User: The target is ubiquitin from Halobacillus salinus.

Target sequence: MYIQVTVDLKHYNQDEIDLRLSDHTTISRLIDLAFQVQEVANKPRDGGWVKIANKRIVCNGSDTLESGGVTSGDRIEIL

Starting nanobody, numbered sequentially: QVQLQESGGGLVQAGGSLRLSCAASGNSASTYNSGWYRQAPGKEREFVAAISEGGSPAYADSVKGRFTISRDNAKNTVYLQMNSLKPEDTAVYYCASGGGLYWGQGTQVTVSS

Modelled complex:
Amino acid sequence: MYIQVTVDLKHYNQDEIDLRLSDHTTISRLIDLAFQVQEVANKPRDGGWVKIANKRIVCNGSDTLESGGVTSGDRIEIL
Amino acid sequence: QVQLQESGGGLVQAGGSLRLSCAASGNSASTYNSGWYRQAPGKEREFVAAISEGGSPAYADSVKGRFTISRDNAKNTVYLQMNSLKPEDTAVYYCASGGGLYWGQGTQVTVSS
């Protein structure tokens, strides 16, 4: 199922972006895509972490969006 | 379906230590992360610590250096070692798995002055 999320890049000094992704997408892949779109110079961390800000849940890059409990409209803060 | 059971909570003096356990039963997916969250009366639930399947941890800033999360995959159990406890650590501690899909019932931790 495709979902739409907002990716918060405040820790990387970039504007937030909206992405529409399959919920089978891994959180590592989401981080890679967000960094590519916003031209973040840092390399994605292996096994990186995100916070689902509106749910106050932290997920690891090895999770899929679905297994991390992410749904459309969620805000994903890359840590 | 996963069922989570917390244990190890209790009353302890400030500066003391406790070790929480979260035992999982049912089907465990290798990709699920596990974590600890806490809620004090009148406050929102907050993140404490999480550990990936591969053993990489993350911590809230308020507990870094004092708490250690670990896992024993053979026992399907996640541990939270809490050292240098403070009265502000007083809360019900919940373990969670599957991005908050599964929650335990909570264990009370009370830290007295």

All structures and binding effects here are computed rather than measured, and may be mistaken.

What do Asn33Glu in CDR1 and Ala58Pro in CDR2 do together?

Reply: The design ranks far worse. Binder Asn33 grazes target Asn60 and Asp63, and Ala58 packs against target Trp49, but the variant has no reliable pose. Glutamate might repel Asp63, or proline might distort the backbone; the effects cannot be separated.

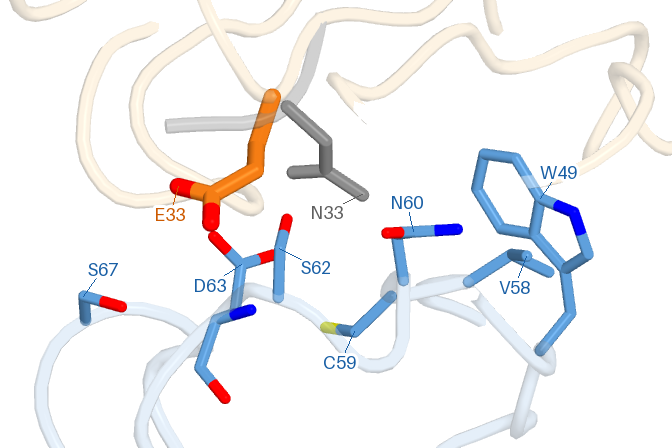
Asn33Glu overlaid on the baseline pose near target Asn60 and Asp63, with the old side chain gray, the new one orange and target residues blue. Throughout, dashed lines are the polar contacts of just the one model drawn; the discussion ignores those that don't recur across predictions.

User: What about Ala58Ser with Gly99Lys in CDR3?

Reply: The modelled interface deteriorates sharply. Binder Gly99 lies lightly against target Ile57, Cys59 and Ser67 through Gly69, and the variant cannot be placed with confidence. Lysine may crowd that patch, or polar serine may suit target Trp49 poorly.

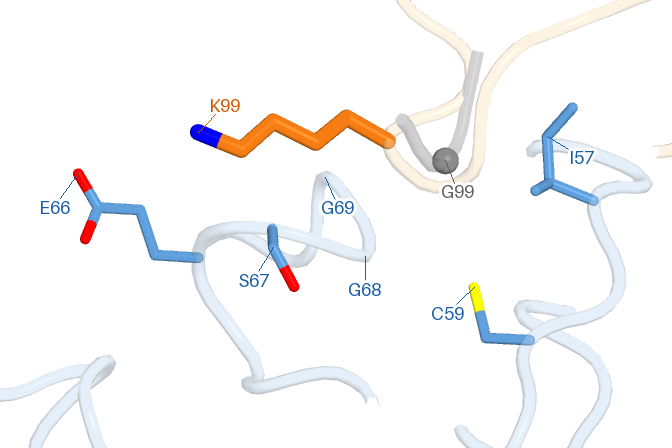
Gly99Lys overlaid on the baseline pose near target Ile57, Cys59 and Ser67.

User: And Ser56Gln in CDR2?

Reply: Predicted binding is essentially unchanged, so the starting design remains the baseline. Serine skims target Trp49, and the longer glutamine also reaches target Gly47, but both contacts are faint.

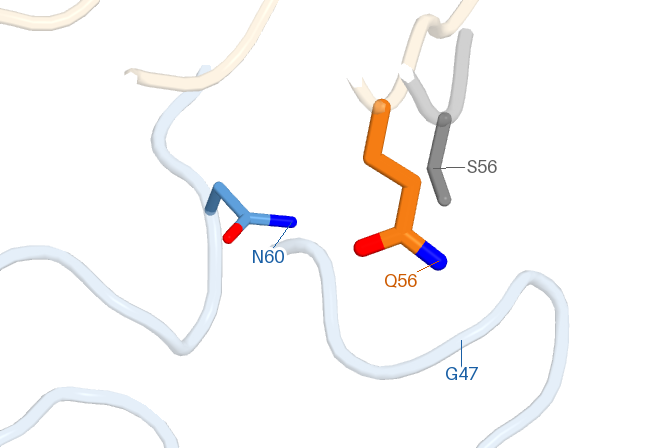
Ser56Gln with target Gly47 and Asn60.

User: How does Gly100Met in CDR3 fare?

Reply: It is predicted to weaken binding. Glycine only brushes target Ile57, whereas methionine packs against both Ile57 and Lys55. The added packing does not explain the loss; perhaps the loop needs glycine's flexibility.

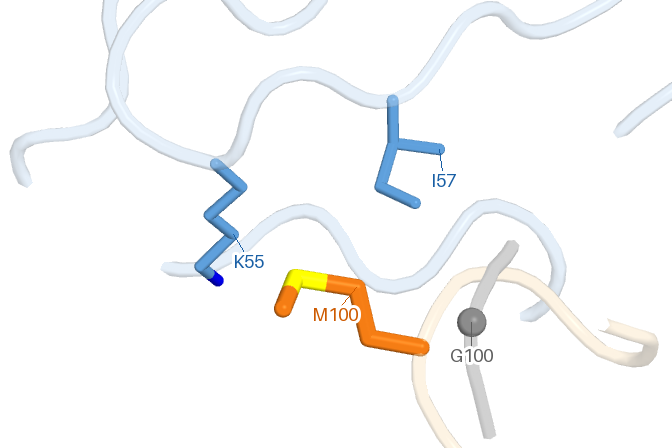
Gly100Met with target Lys55 and Ile57.

User: What happens with Gly99Ile?

Reply: The modelled interaction gets weaker. Glycine's light contacts give way to packing against target Ile57, Asp63, Ser67 and Gly68, and binder Lys64 gains a salt bridge to target Asp46. A plausible cost is that isoleucine covers polar groups without offering them hydrogen bonds.

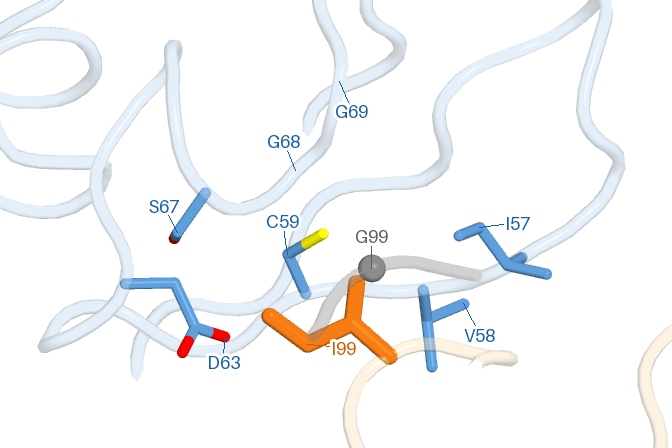
Gly99Ile with target Ile57, Asp63, Ser67 and Gly68.

User: What about Pro57Thr in CDR2?

Reply: This is predicted to bind more tightly and becomes the baseline. Both residues make only marginal contact with target Trp49, but neighboring binder Ser56 now hydrogen-bonds to it. Removing proline's backbone constraint may let the loop settle more favorably.

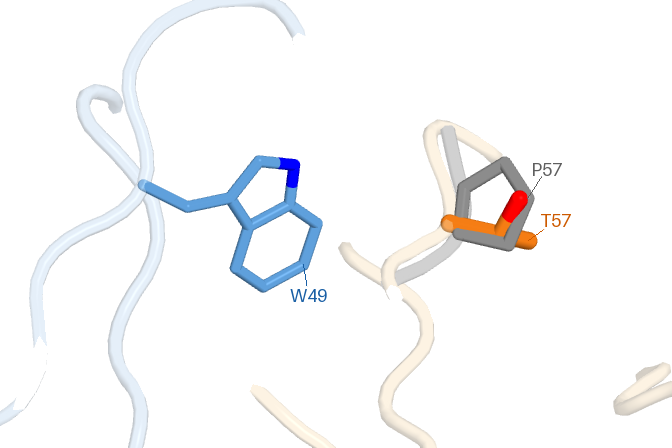
Pro57Thr with target Trp49.

User: What does Gly98Tyr in CDR3 do?

Reply: It ranks worse. Tyrosine, like glycine, only grazes target Ser67, so the ring finds little to pack against. Binder Tyr32 gains a hydrogen bond to target Ser62, leaving the decline unexplained by the contacts.

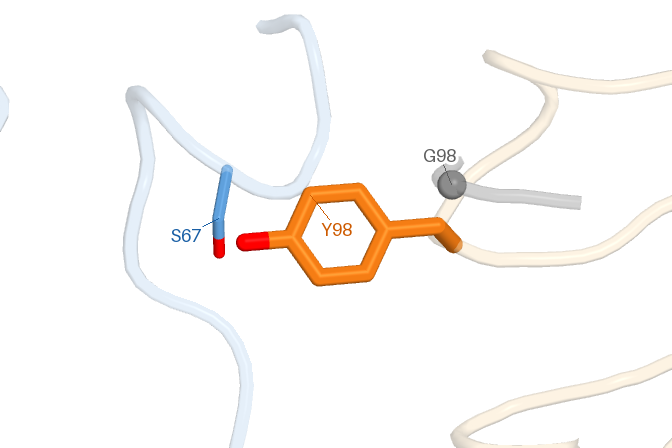
Gly98Tyr with target Ser67.

User: And Asn33Trp with Gly99Tyr?

Reply: The pair is predicted to weaken binding. In this baseline, binder Asn33 packs against target Asn60 and hydrogen-bonds to Asp63; tryptophan merely brushes target Val58 and Asp63. Tyr99 supplies its own bond to Asp63 and packs against target Ser67 and Gly68. Binder Lys64 pairs with target Asp46 but also nears the like-charged target Arg45. Losing asparagine's fit may matter, though neither replacement is isolated.

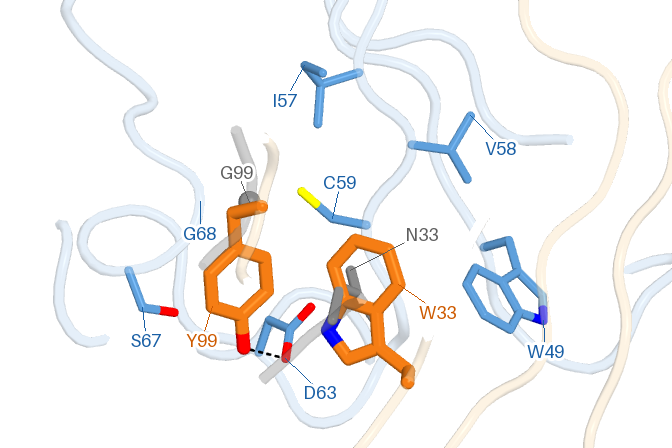
Gly99Tyr and Asn33Trp with target Val58, Asp63, Ser67 and Gly68.

User: How about Ser56Met with Gly98Arg?

Reply: The modelled interface deteriorates. Methionine gives up serine's hydrogen bond to target Trp49 for glancing contacts with Asp46, Gly47 and Trp49. Arg98, like glycine, just skims target Ser67. The lost bond is a possible cause, but either replacement could contribute.

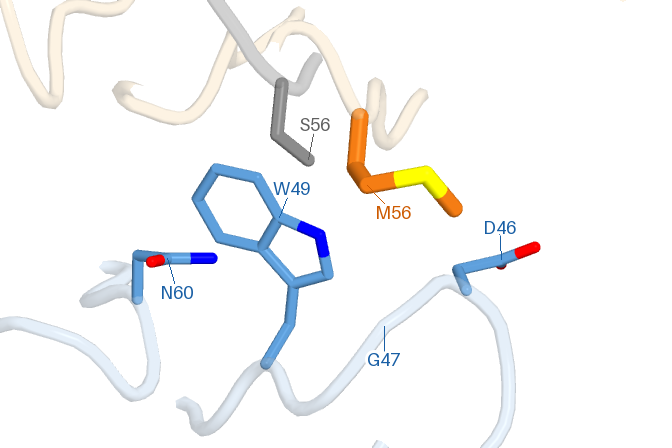
Ser56Met with target Asp46, Gly47 and Trp49.

User: What do Tyr32Thr in CDR1 and Ala58Trp do?

Reply: They rank far worse, and no dependable pose emerges. Binder Tyr32 has only slight contact with target Ser67, while Ala58 sits against target Trp49. Tryptophan may be too large there, although Tyr32 could also be supporting its own loop.

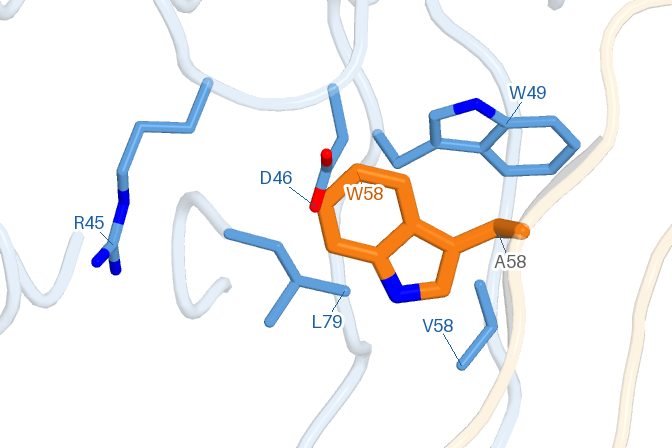
Ala58Trp overlaid on the baseline pose near target Asp46, Trp49 and Val58.

User: And Ala58Val?

Reply: The modelled interaction gets stronger, and valine joins Thr57 in the baseline. Like alanine, it packs against target Trp49. Its slightly larger nonpolar side chain probably fills the space beside the ring better.

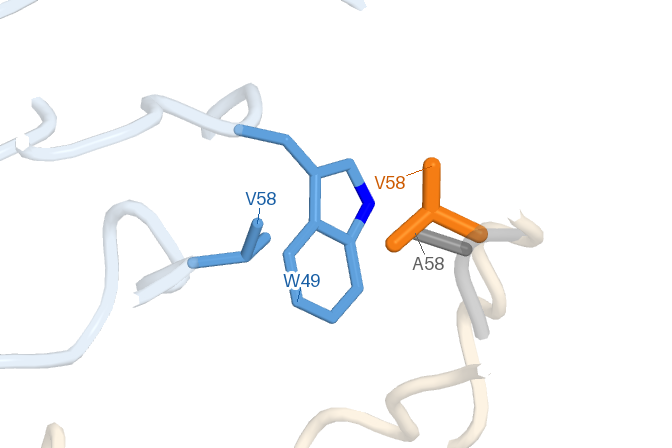
Ala58Val with target Trp49 and Val58.

User: What about Ser56Gln with Gly99Asn?

Reply: The pair is predicted to strengthen binding, and both are carried forward. Position 56 trades its hydrogen bond to target Trp49 for one to Asn60. Where glycine made faint contacts, Asn99 packs against target Cys59 and Gly68 and hydrogen-bonds to Asp63 and the Ser67 backbone, a good role for a small amide. Binder Lys64 gains the salt bridge to target Asp46, while binder Asn33 and Leu101 stop packing against target Asn60 and Ser67, respectively. Ser56Gln alone was neutral, which points toward Asn99, but that was on a different baseline.

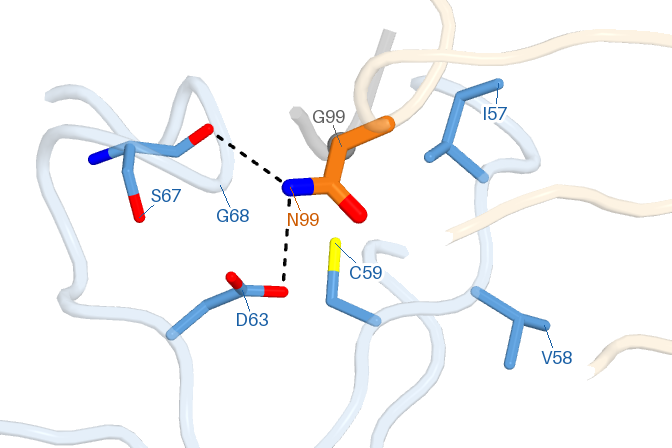
Gly99Asn with target Cys59, Asp63, Ser67 and Gly68.

User: What does Ser52Thr in CDR2 do?

Reply: It is predicted to bind far more weakly. Serine packs against target Trp49 and Asn60, whereas threonine meets target Leu79 in a different pose. Even an extra methyl group seems too much for the original site.

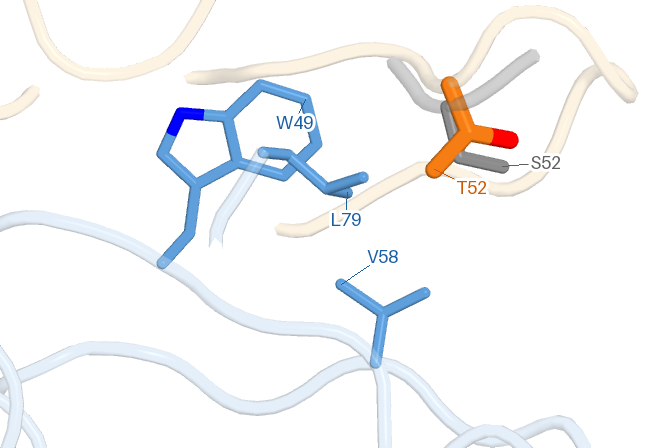
Ser52Thr, with the old binder overlaid on the new pose, near target Trp49 and Leu79.

User: How does Val58Phe fare?

Reply: The modelled interface deteriorates greatly, leaving no trustworthy pose. Binder Val58 now packs against target Asp46 as well as Trp49, and a phenyl ring probably overfills that space. This also makes bulk a likelier explanation for the design containing Trp58.

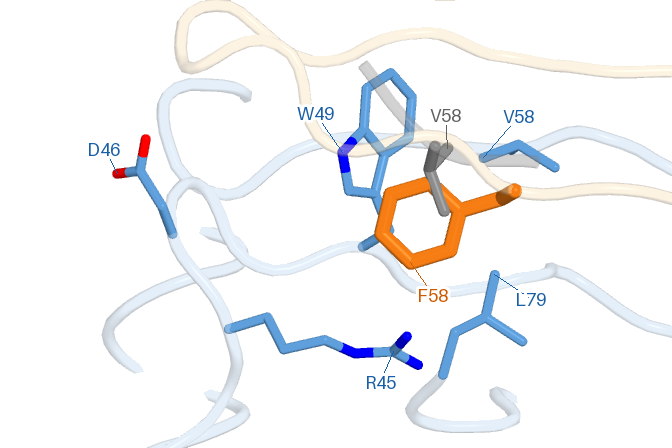
Val58Phe with target Asp46, Trp49 and Val58.

User: And Ser52Arg?

Reply: It ranks far worse. The pose shifts, and serine's packing against target Trp49 and Asn60 gives way to arginine brushing target Tyr12 and Leu79. Binder Val58 gains packing against Leu79, but binder Asn33 loses its bond to target Asp63, and Asn99 its packing against target Gly68. As with threonine, lack of room is the likely cause.

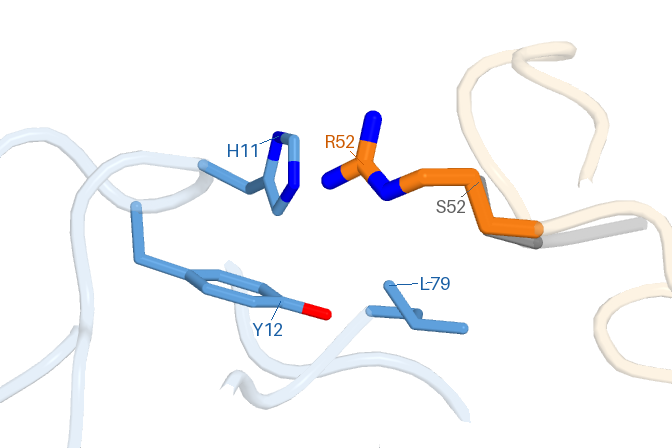
Ser52Arg, with the old binder overlaid on the new pose, near target Tyr12 and Leu79.

User: What happens with Asn99Ile?

Reply: The modelled interaction gets much weaker. Isoleucine packs against target Asp63 and Ser67 but loses asparagine's hydrogen bonds to them and its packing against Cys59 and Gly68. Binder Lys64 also loses its salt bridge and approaches target Arg45. With similar size but no amide, isoleucine isolates the value of Asn99 and suggests that its polarity matters.

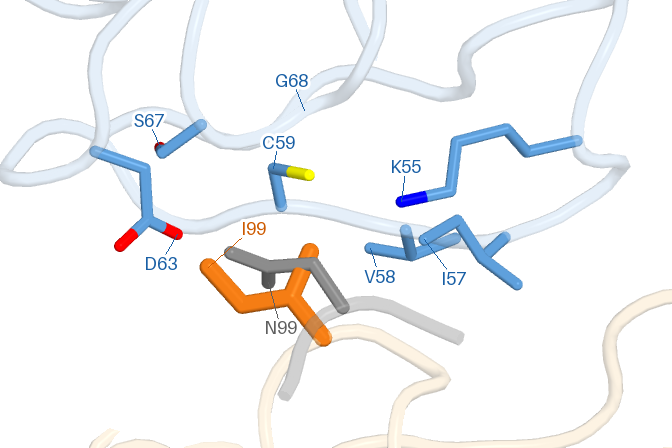
Asn99Ile with target Cys59, Asp63, Ser67 and Gly68.

User: Which design is best overall?

Reply: The one carrying Ser56Gln, Pro57Thr, Ala58Val and Gly99Asn. It ranks far better than the start, and its interface is predicted with confidence.

Its sequence: QVQLQESGGGLVQAGGSLRLSCAASGNSASTYNSGWYRQAPGKEREFVAAISEGGQTVYADSVKGRFTISRDNAKNTVYLQMNSLKPEDTAVYYCASGNGLYWGQGTQVTVSS

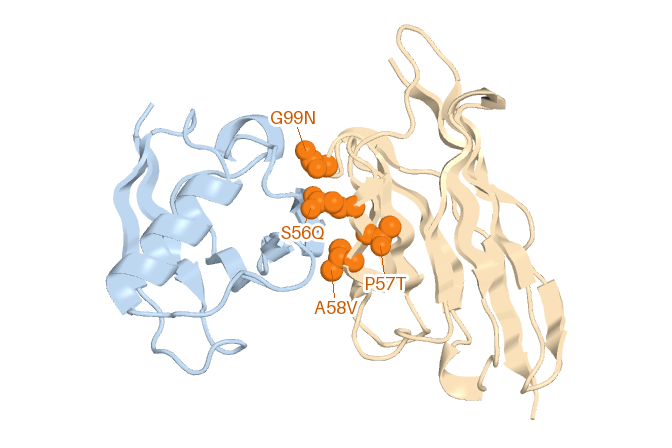
The whole final complex, with the target pale blue, the binder pale orange and side chains that differ from the start as orange spheres.

User: What does this target want from a binder?

Reply: The predictions favor a framework that lies along the target's strand. Binder Tyr37 and Trp103 pack against target Ile57, and Phe47 against target Val58. Binder Glu44 forms a salt bridge with target Arg56, while binder Tyr37 and Arg45 hydrogen-bond to the target backbone at Val58 and Lys55. None of these was varied, so their importance is inferred.

Around target Trp49, the predictions favor compact binder side chains: alanine at 50, serine at 52 and valine at 58, with threonine preferred over proline at 57. Target Asn60, Asp63 and the Ser67 backbone take amide partners, supplied by Gln56, Asn33 and Asn99, with the clearest evidence for Asn99. Binder Lys64 pairs with target Asp46, though that bridge also appears in designs that rank worse.

The predictions disfavor enlarging binder position 52, aromatic rings at 58, isoleucine at 99, and bulky replacements for Gly98 or Gly100. Close fit and matched hydrogen bonds appear to matter more here than added contact.